Interviewer: What is the target, and where does the binder sit on it?

Designer: It is a phage head-tail connector protein from Bacillota, possibly a single domain of it. The site is mostly helical, with leucines, a valine and aromatic side chains bordered by acidic residues and a loop.

Interviewer: The target sequence is: MLSLDTVKEFLRIDHNEEDGYLSVLLLLAKELCENYLRISPLDDEKECIRQAQLLVISHFYERRDGTPVPSAVYRLLDAYRNEVF

The starting design, a 92-residue minibinder, is: DPFFDFSKIDRSKLSPKSQQAYDFLKENMADDDILDVNDLSSDEFQQIFEQALELLRDLAGLSEKDVERLKRMNEEDKLIIILSIRKLIKAS

Modelled complex:
């Protein structure tokens, strides 16, 4: 499972004041990826799956509400799907 | 640490208000795999989302600012949160 420390390193956050919010964003990212791939649980050891989740979290953390999730997320998830067959 | 790992919910450790939200969500969310958003009225969707937020306040220690950030999401993103909460409740 993607850790909160990894998320905070990715976003360059050095405090604990938003840990609750980040945990909800992680929940959101996990569900988004699972729904797109139609699998549960995610293969969190695969780097493309980890990167897809981090990009979703970054998208919502930077307050880009109402804009589409970056296409790079879906390209990473598609790459995973094509490898698994 | 339970704060970051939402694998399951222990109802007995929730505040009374969060217990009410948990019970409401368990009773009122359609079972099975996917909530059919086309079957929910706007009022039903809003009520379910507000209860999900109440539960998340307790589980994740959300500030008022955090709750307002979640309320500003579009309906598609809010639905993803609701579906995540349903999975947690079913796993409990």
């Amino acid at each position: 499972m993607l850790s909160l420390d990894t998320v905070k390193e990715f976003l360059r956050i050095d405090h604990n004041e938003e840990d609750g919010y980040l945990s909800v964003l992680l929940l959101l990212a996990k569900e988004l990826c699972e729904n797109y791939l139609r699998i549960s649980p995610l293969d969190d050891e695969k780097e493309c799956i980890r990167q897809a989740q981090l990009l979703v979290i970054s998208h919502f953390y930077e307050r880009r509400d109402g804009t589409p999730v970056p296409s790079a997320v879906y390209r990473l998830l598609d790459a995973y799907r094509n490898e698994v067959f | 640490d339970p704060f970051f790992d939402f694998s399951k919910i222990d109802r007995s450790k929730l505040s009374p208000k969060s217990q009410q939200a948990y019970d409401f969500l368990k009773e009122n969310m359609a079972d099975d795999d996917i909530l059919d958003v086309n079957d929910l009225s706007s009022d039903e969707f809003q009520q379910i989302f507000e209860q999900a937020l109440e539960l998340l306040r307790d589980l994740a220690g959300l500030s008022e600012k955090d709750v307002e950030r979640l309320k500003r999401m579009n309906e598609e993103d809010k639905l993803i949160i609701i579906l995540s909460i349903r999975k947690l409740i079913k796993a409990s």

How is each substitution judged?

Designer: Against the parent sequence, meaning the best design so far. All structures and binding outcomes here are computed predictions, not measurements.

Interviewer: The first step is F3P, in the binder's N-terminal loop. What happens?

Designer: It ranks about the same. The phenylalanine only grazes target S23, whereas proline rests on target L4, and binder F4 gains contact with target D19 and G20. The rearrangement brings no net benefit, so the parent sequence stays.

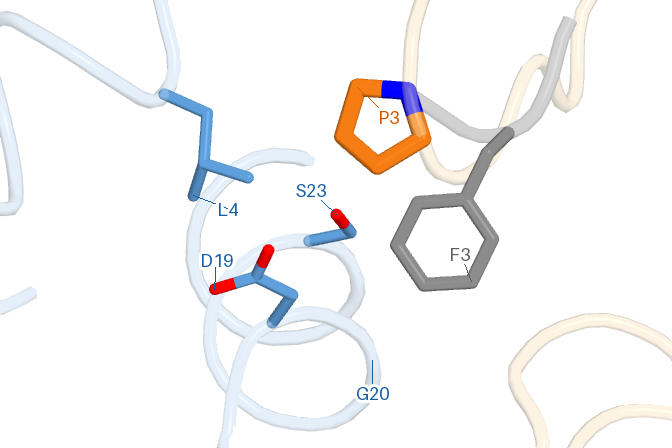
F3P near target L4, D19, G20 and S23, with the old side chain gray, the new one orange and target residues blue. The close-ups each come from a single predicted structure, whose polar contacts are dashed; the text goes by what most predictions agree on, which may be fewer bonds.

Interviewer: What about N74D, in another binder loop?

Designer: The predicted effect is neutral. Neither side chain holds a steady target contact. Binder D77 gains a salt bridge with target R63, and binder R69 is no longer close to that like charge, but binder M73 leaves target F60. These changes may cancel, and N74 stays.

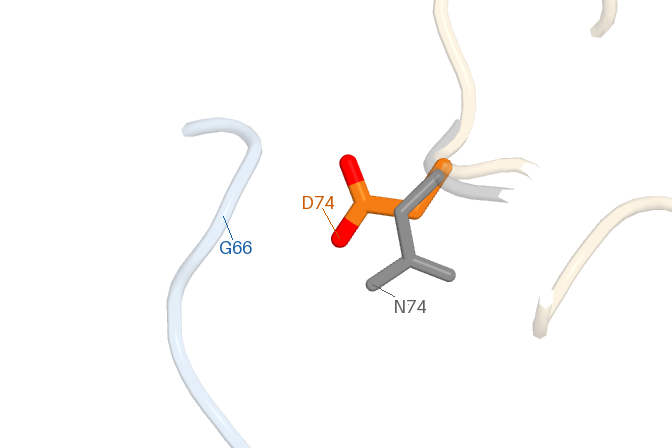
N74D beside target G66.

Interviewer: And D66F, in the binder's third helix?

Designer: It ranks far worse and is dropped. The aspartate lies against target Y21. Phenylalanine touches both Y21 and target E18, but the salt bridge from binder R69 to E18 disappears. My inference is that a bulky nonpolar ring beside that carboxylate disrupts the charged pairing, costing more than the added packing returns.

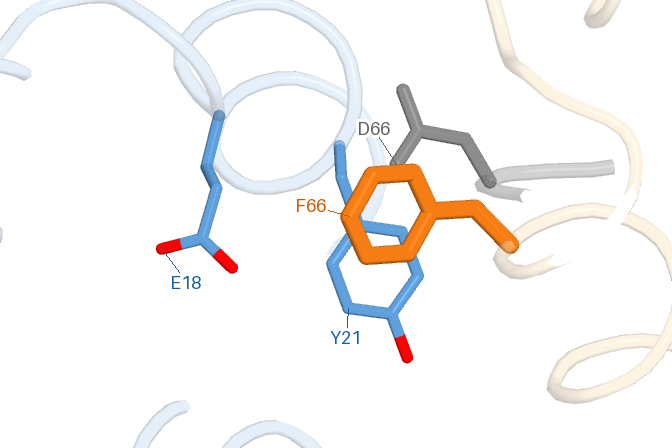
D66F with target E18 and Y21.

Interviewer: How does F4L fare, in the N-terminal loop?

Designer: It ranks level with the parent sequence. Leucine leans on target S23 just as phenylalanine does, and binder F3 picks up target S3. An aromatic ring seems unnecessary for this contact.

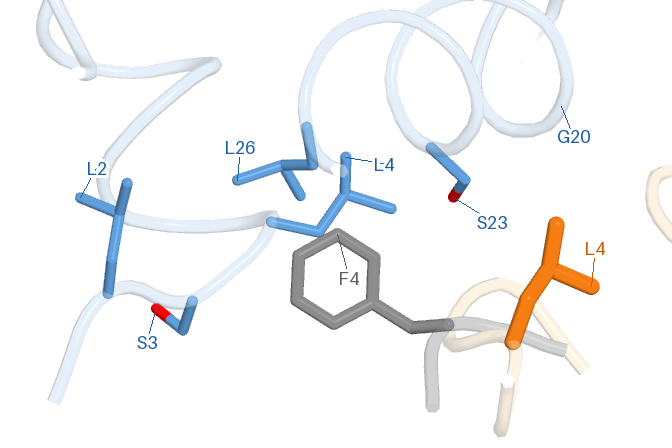
F4L among target S3, L4, G20, S23 and L26.

Interviewer: What does F4H do at the same position?

Designer: By the model, it is about as likely to bind. The more polar histidine only brushes target L4 and S23, so loosening the contact with S23 appears to cost little.

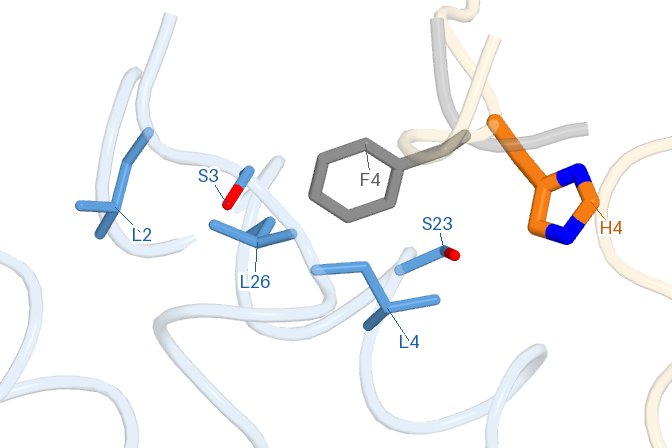
F4H with target L4, S23 and L26.

Interviewer: What comes of D66E?

Designer: It is computed to be neutral. Glutamate keeps the contact with target Y21 and comes near the like charge of target E18, while binder F4 gains target G20 and binder L62 gains Y21. Unlike phenylalanine, this flexible polar side chain leaves the salt bridge from binder R69 intact, which may be why it is tolerated.

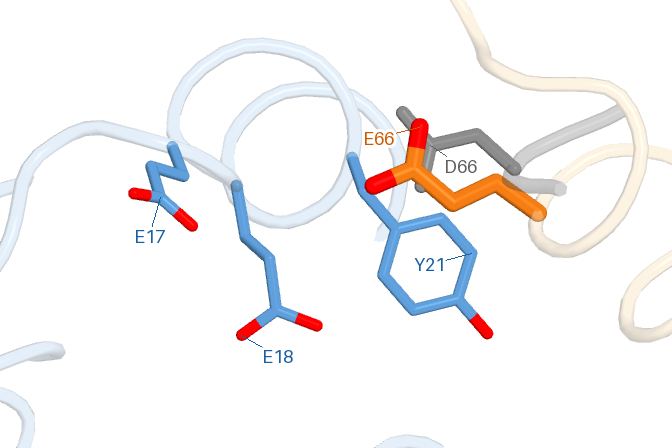
D66E beside target E17, E18 and Y21.

Interviewer: And F4N?

Designer: The ranking hardly moves. Asparagine gives up the contact with target S23 and finds no steady replacement, which suggests that binder position 4 contributes little.

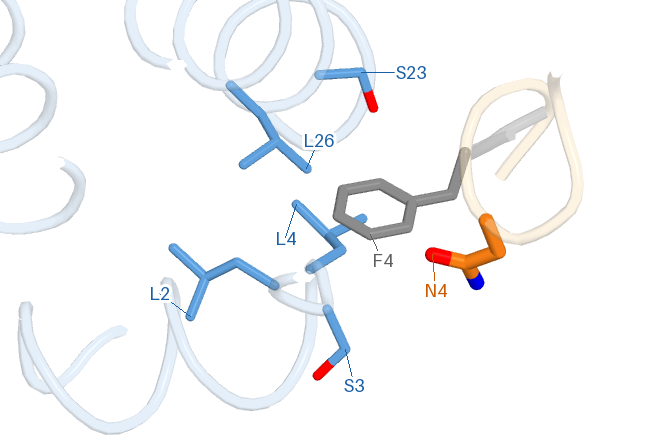
F4N near target L4, S23 and L26.

Interviewer: What about I85L, in the binder's fourth helix?

Designer: The predicted effect is negligible. Isoleucine and leucine both just skim target L27, so moving the side chain's branch point adds no real packing.

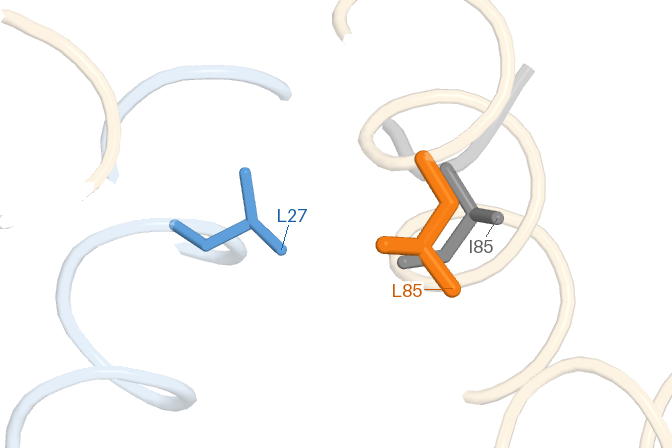
I85L next to target L27.

Interviewer: How does S18A do, in the binder's first helix?

Designer: It ranks about the same. Alanine generally suits a helix better than serine, but neither has a steady contact with the target here.

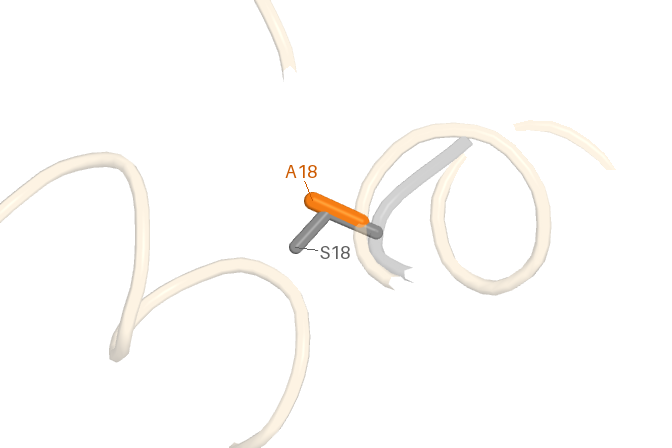
S18A, with no target residue close enough to draw.

Interviewer: What happens with F4W?

Designer: It too is computed to be neutral. Tryptophan trades target S23 for target L26 and L27. A large ring against leucines is a reasonable chemical match, yet it earns nothing in this loop. The starting design is still the parent sequence.

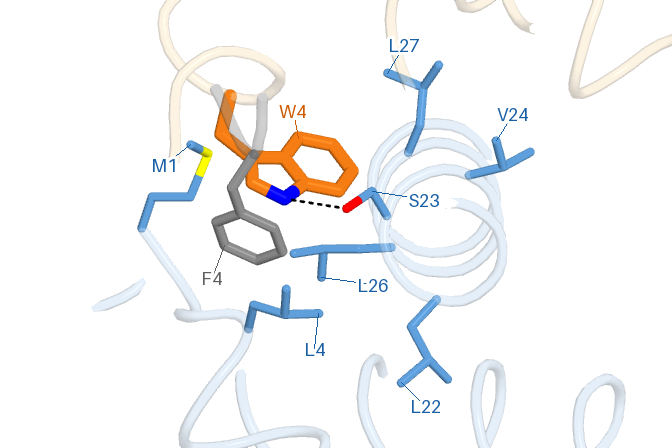
F4W with target S23, L26 and L27.

Interviewer: And I81L, in the fourth helix?

Designer: It ranks better and becomes the parent sequence. Both side chains sit against target L28, so the differences lie around them. Binder L62 shifts from target G20 to Y21, and binder F4 gains target D19 and G20, while binder F6 loses target L27 and binder M73 loses L28. Leucine branches farther from the backbone and favors helices, so it may seat this helix more comfortably, though the contacts alone do not settle the reason.

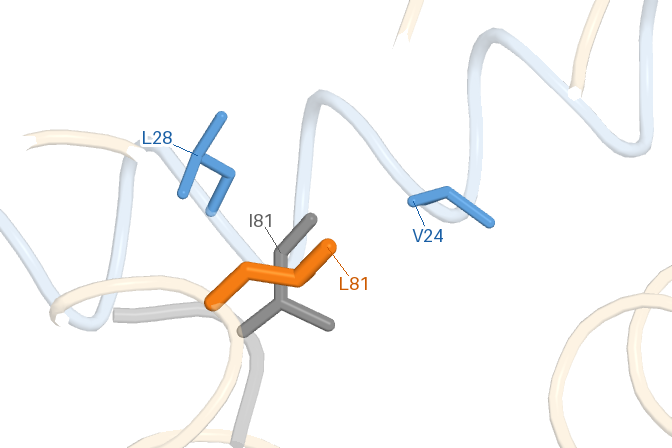
I81L with target V24 and L28.

Interviewer: With L81 in place, what does R69L do in the third helix?

Designer: It ranks no higher or lower. Arginine forms a salt bridge with target E18, lies against target Y21 and hydrogen-bonds to the backbone of target Y61. Leucine gives up the polar interactions, keeps Y21 and adds target R63. Binder D66 also stops sitting near the like charge of E18, which may compensate. So losing the salt bridge is probably not the whole explanation for D66F. R69 stays.

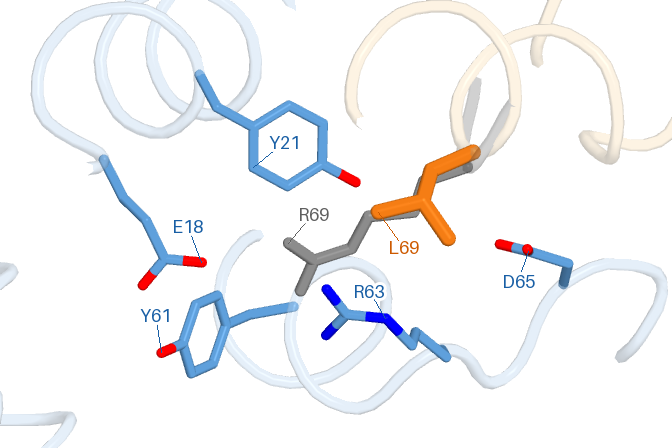
R69L among target E18, Y21, Y61 and R63.

Interviewer: What about S84P, in the fourth helix?

Designer: The predicted effect is negative, and it is not kept. Proline touches target L27 and E31 as serine does, but binder K87 stops packing against E31 and binder L88 leaves L27. Binder L62 slips from target Y21 back to G20, and binder L81 gains target V24. Proline lacks the backbone hydrogen that a helix needs for hydrogen bonding, so it probably distorts this stretch.

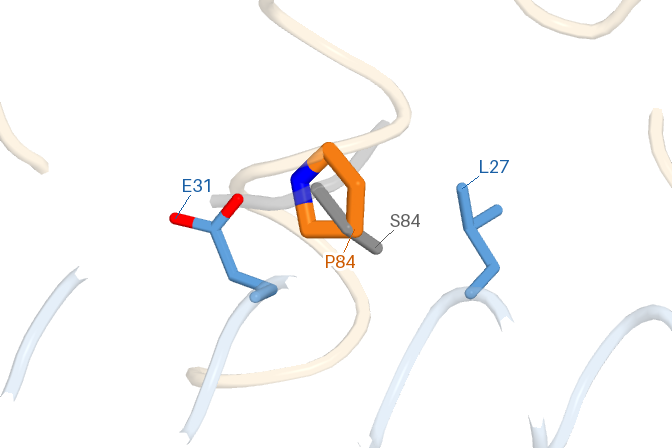
S84P against target L27 and E31.

Interviewer: How does F6L fare, in the N-terminal loop?

Designer: It ranks alongside the parent sequence. Leucine preserves the contacts with target S23 and V24, although binder L88 loses target L27. A smaller hydrophobic side chain seems sufficient.

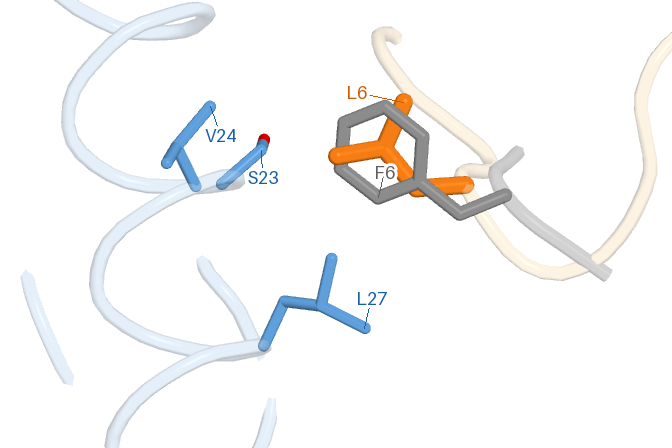
F6L with target S23, V24 and L27.

Interviewer: And F3L?

Designer: The model finds it no more or less likely to bind. In this parent sequence, phenylalanine rests on target L4, which leucine scarcely reaches. Target L27 gains binder F6 and loses binder L88, with no net effect.

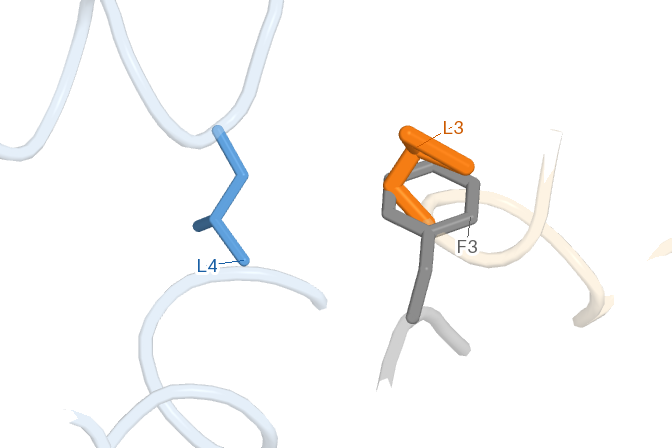
F3L beside target L4.

Interviewer: What does M73K do, in the loop after the third helix?

Designer: It is computed to be unfavorable, so methionine stays. Methionine lies against target F60, whereas lysine hydrogen-bonds to that residue's backbone instead. Binder L62 also moves from target Y21 to G20. A charged group is probably a poor replacement for nonpolar cover beside the aromatic ring. N74D loses the same F60 contact without penalty, so the lysine's charge may matter as well.

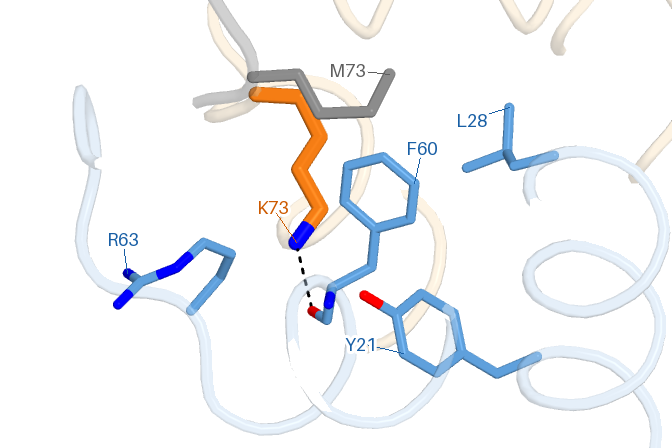
M73K with target Y21, L28, F60 and R63.

Interviewer: What happens when F4H is made in the parent sequence carrying L81?

Designer: Again the predicted effect is neutral. Phenylalanine now touches target D19, G20 and S23, and histidine holds none of them steadily, while binder F6 regains target L27. This suggests that the extra F4 contacts are not what makes I81L rank better.

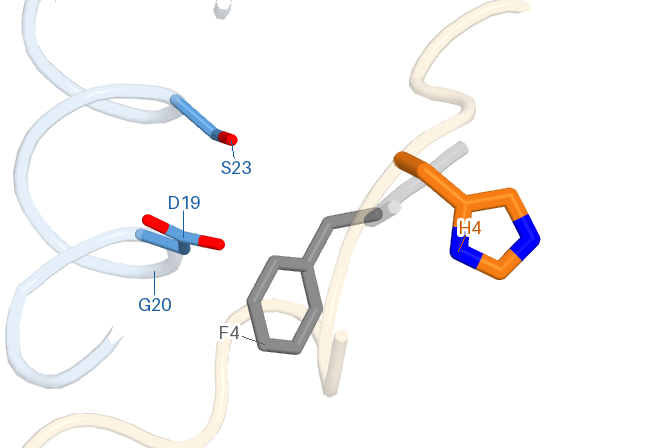
F4H near target D19, G20 and S23.

Interviewer: And S84M?

Designer: It ranks higher and is carried forward. Methionine keeps serine's contacts with target L27 and E31 and also reaches target L28. Binder F6 regains L27, though binder L88 loses it and binder L70 loses target V24. I infer that a long, flexible, nonpolar side chain covers the leucine patch better than serine, while supporting the helix in a way proline cannot.

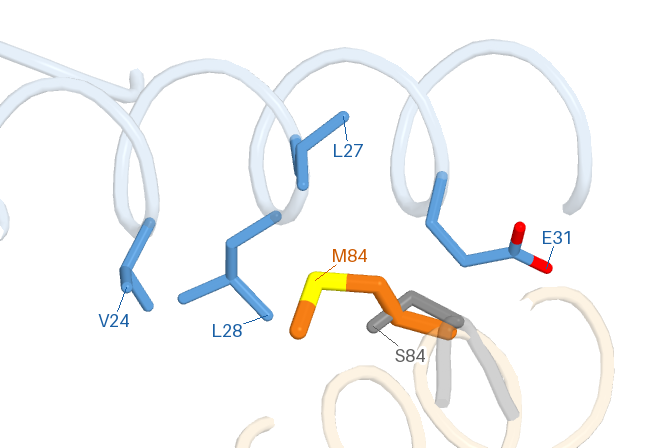
S84M with target V24, L27, L28 and E31.

Interviewer: What comes of R72N, in the third helix?

Designer: The ranking is essentially unchanged, and R72 stays. Both residues form a hydrogen bond with target G66. Because it runs from backbone to backbone, the side chain can change without breaking it.

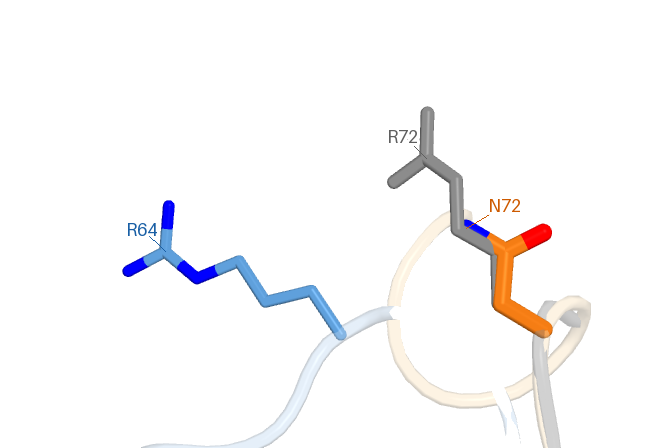
R72N near target R64.

Interviewer: Which design is best overall?

Designer: The one carrying I81L and S84M. It ranks better than the start, and its interface is predicted with confidence. Its sequence is: DPFFDFSKIDRSKLSPKSQQAYDFLKENMADDDILDVNDLSSDEFQQIFEQALELLRDLAGLSEKDVERLKRMNEEDKLILILMIRKLIKAS

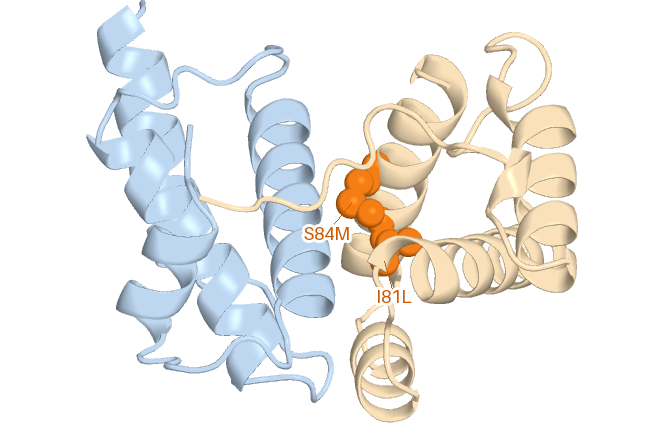
The final complex, with the target pale blue, the binder pale orange and the side chains that differ from the start as orange spheres.

Interviewer: So what does this target want from a binder?

Designer: The predictions favor nonpolar, helix-friendly side chains on the binder's fourth helix, facing target L27, L28 and L32. That means methionine at 84 and leucine at 81, although L81 is not among the final model's steady contacts. Binder I80 packs beside them and K87 pairs with target E31 and E34, but neither is varied in these steps.

Target F60 is covered by binder M73 and D77, and the model prefers methionine to lysine at 73. Target Y21 is met by binder L62, D66, R69 and L70. Position 66 accepts either acidic residue, and 69 accepts arginine or leucine. Binder position 6 takes phenylalanine or leucine, while 3, 4, 18, 72, 74 and 85 tolerate the substitutions tried.

The predictions argue against proline at 84, lysine at 73 and, most strongly, phenylalanine at 66 beside target E18.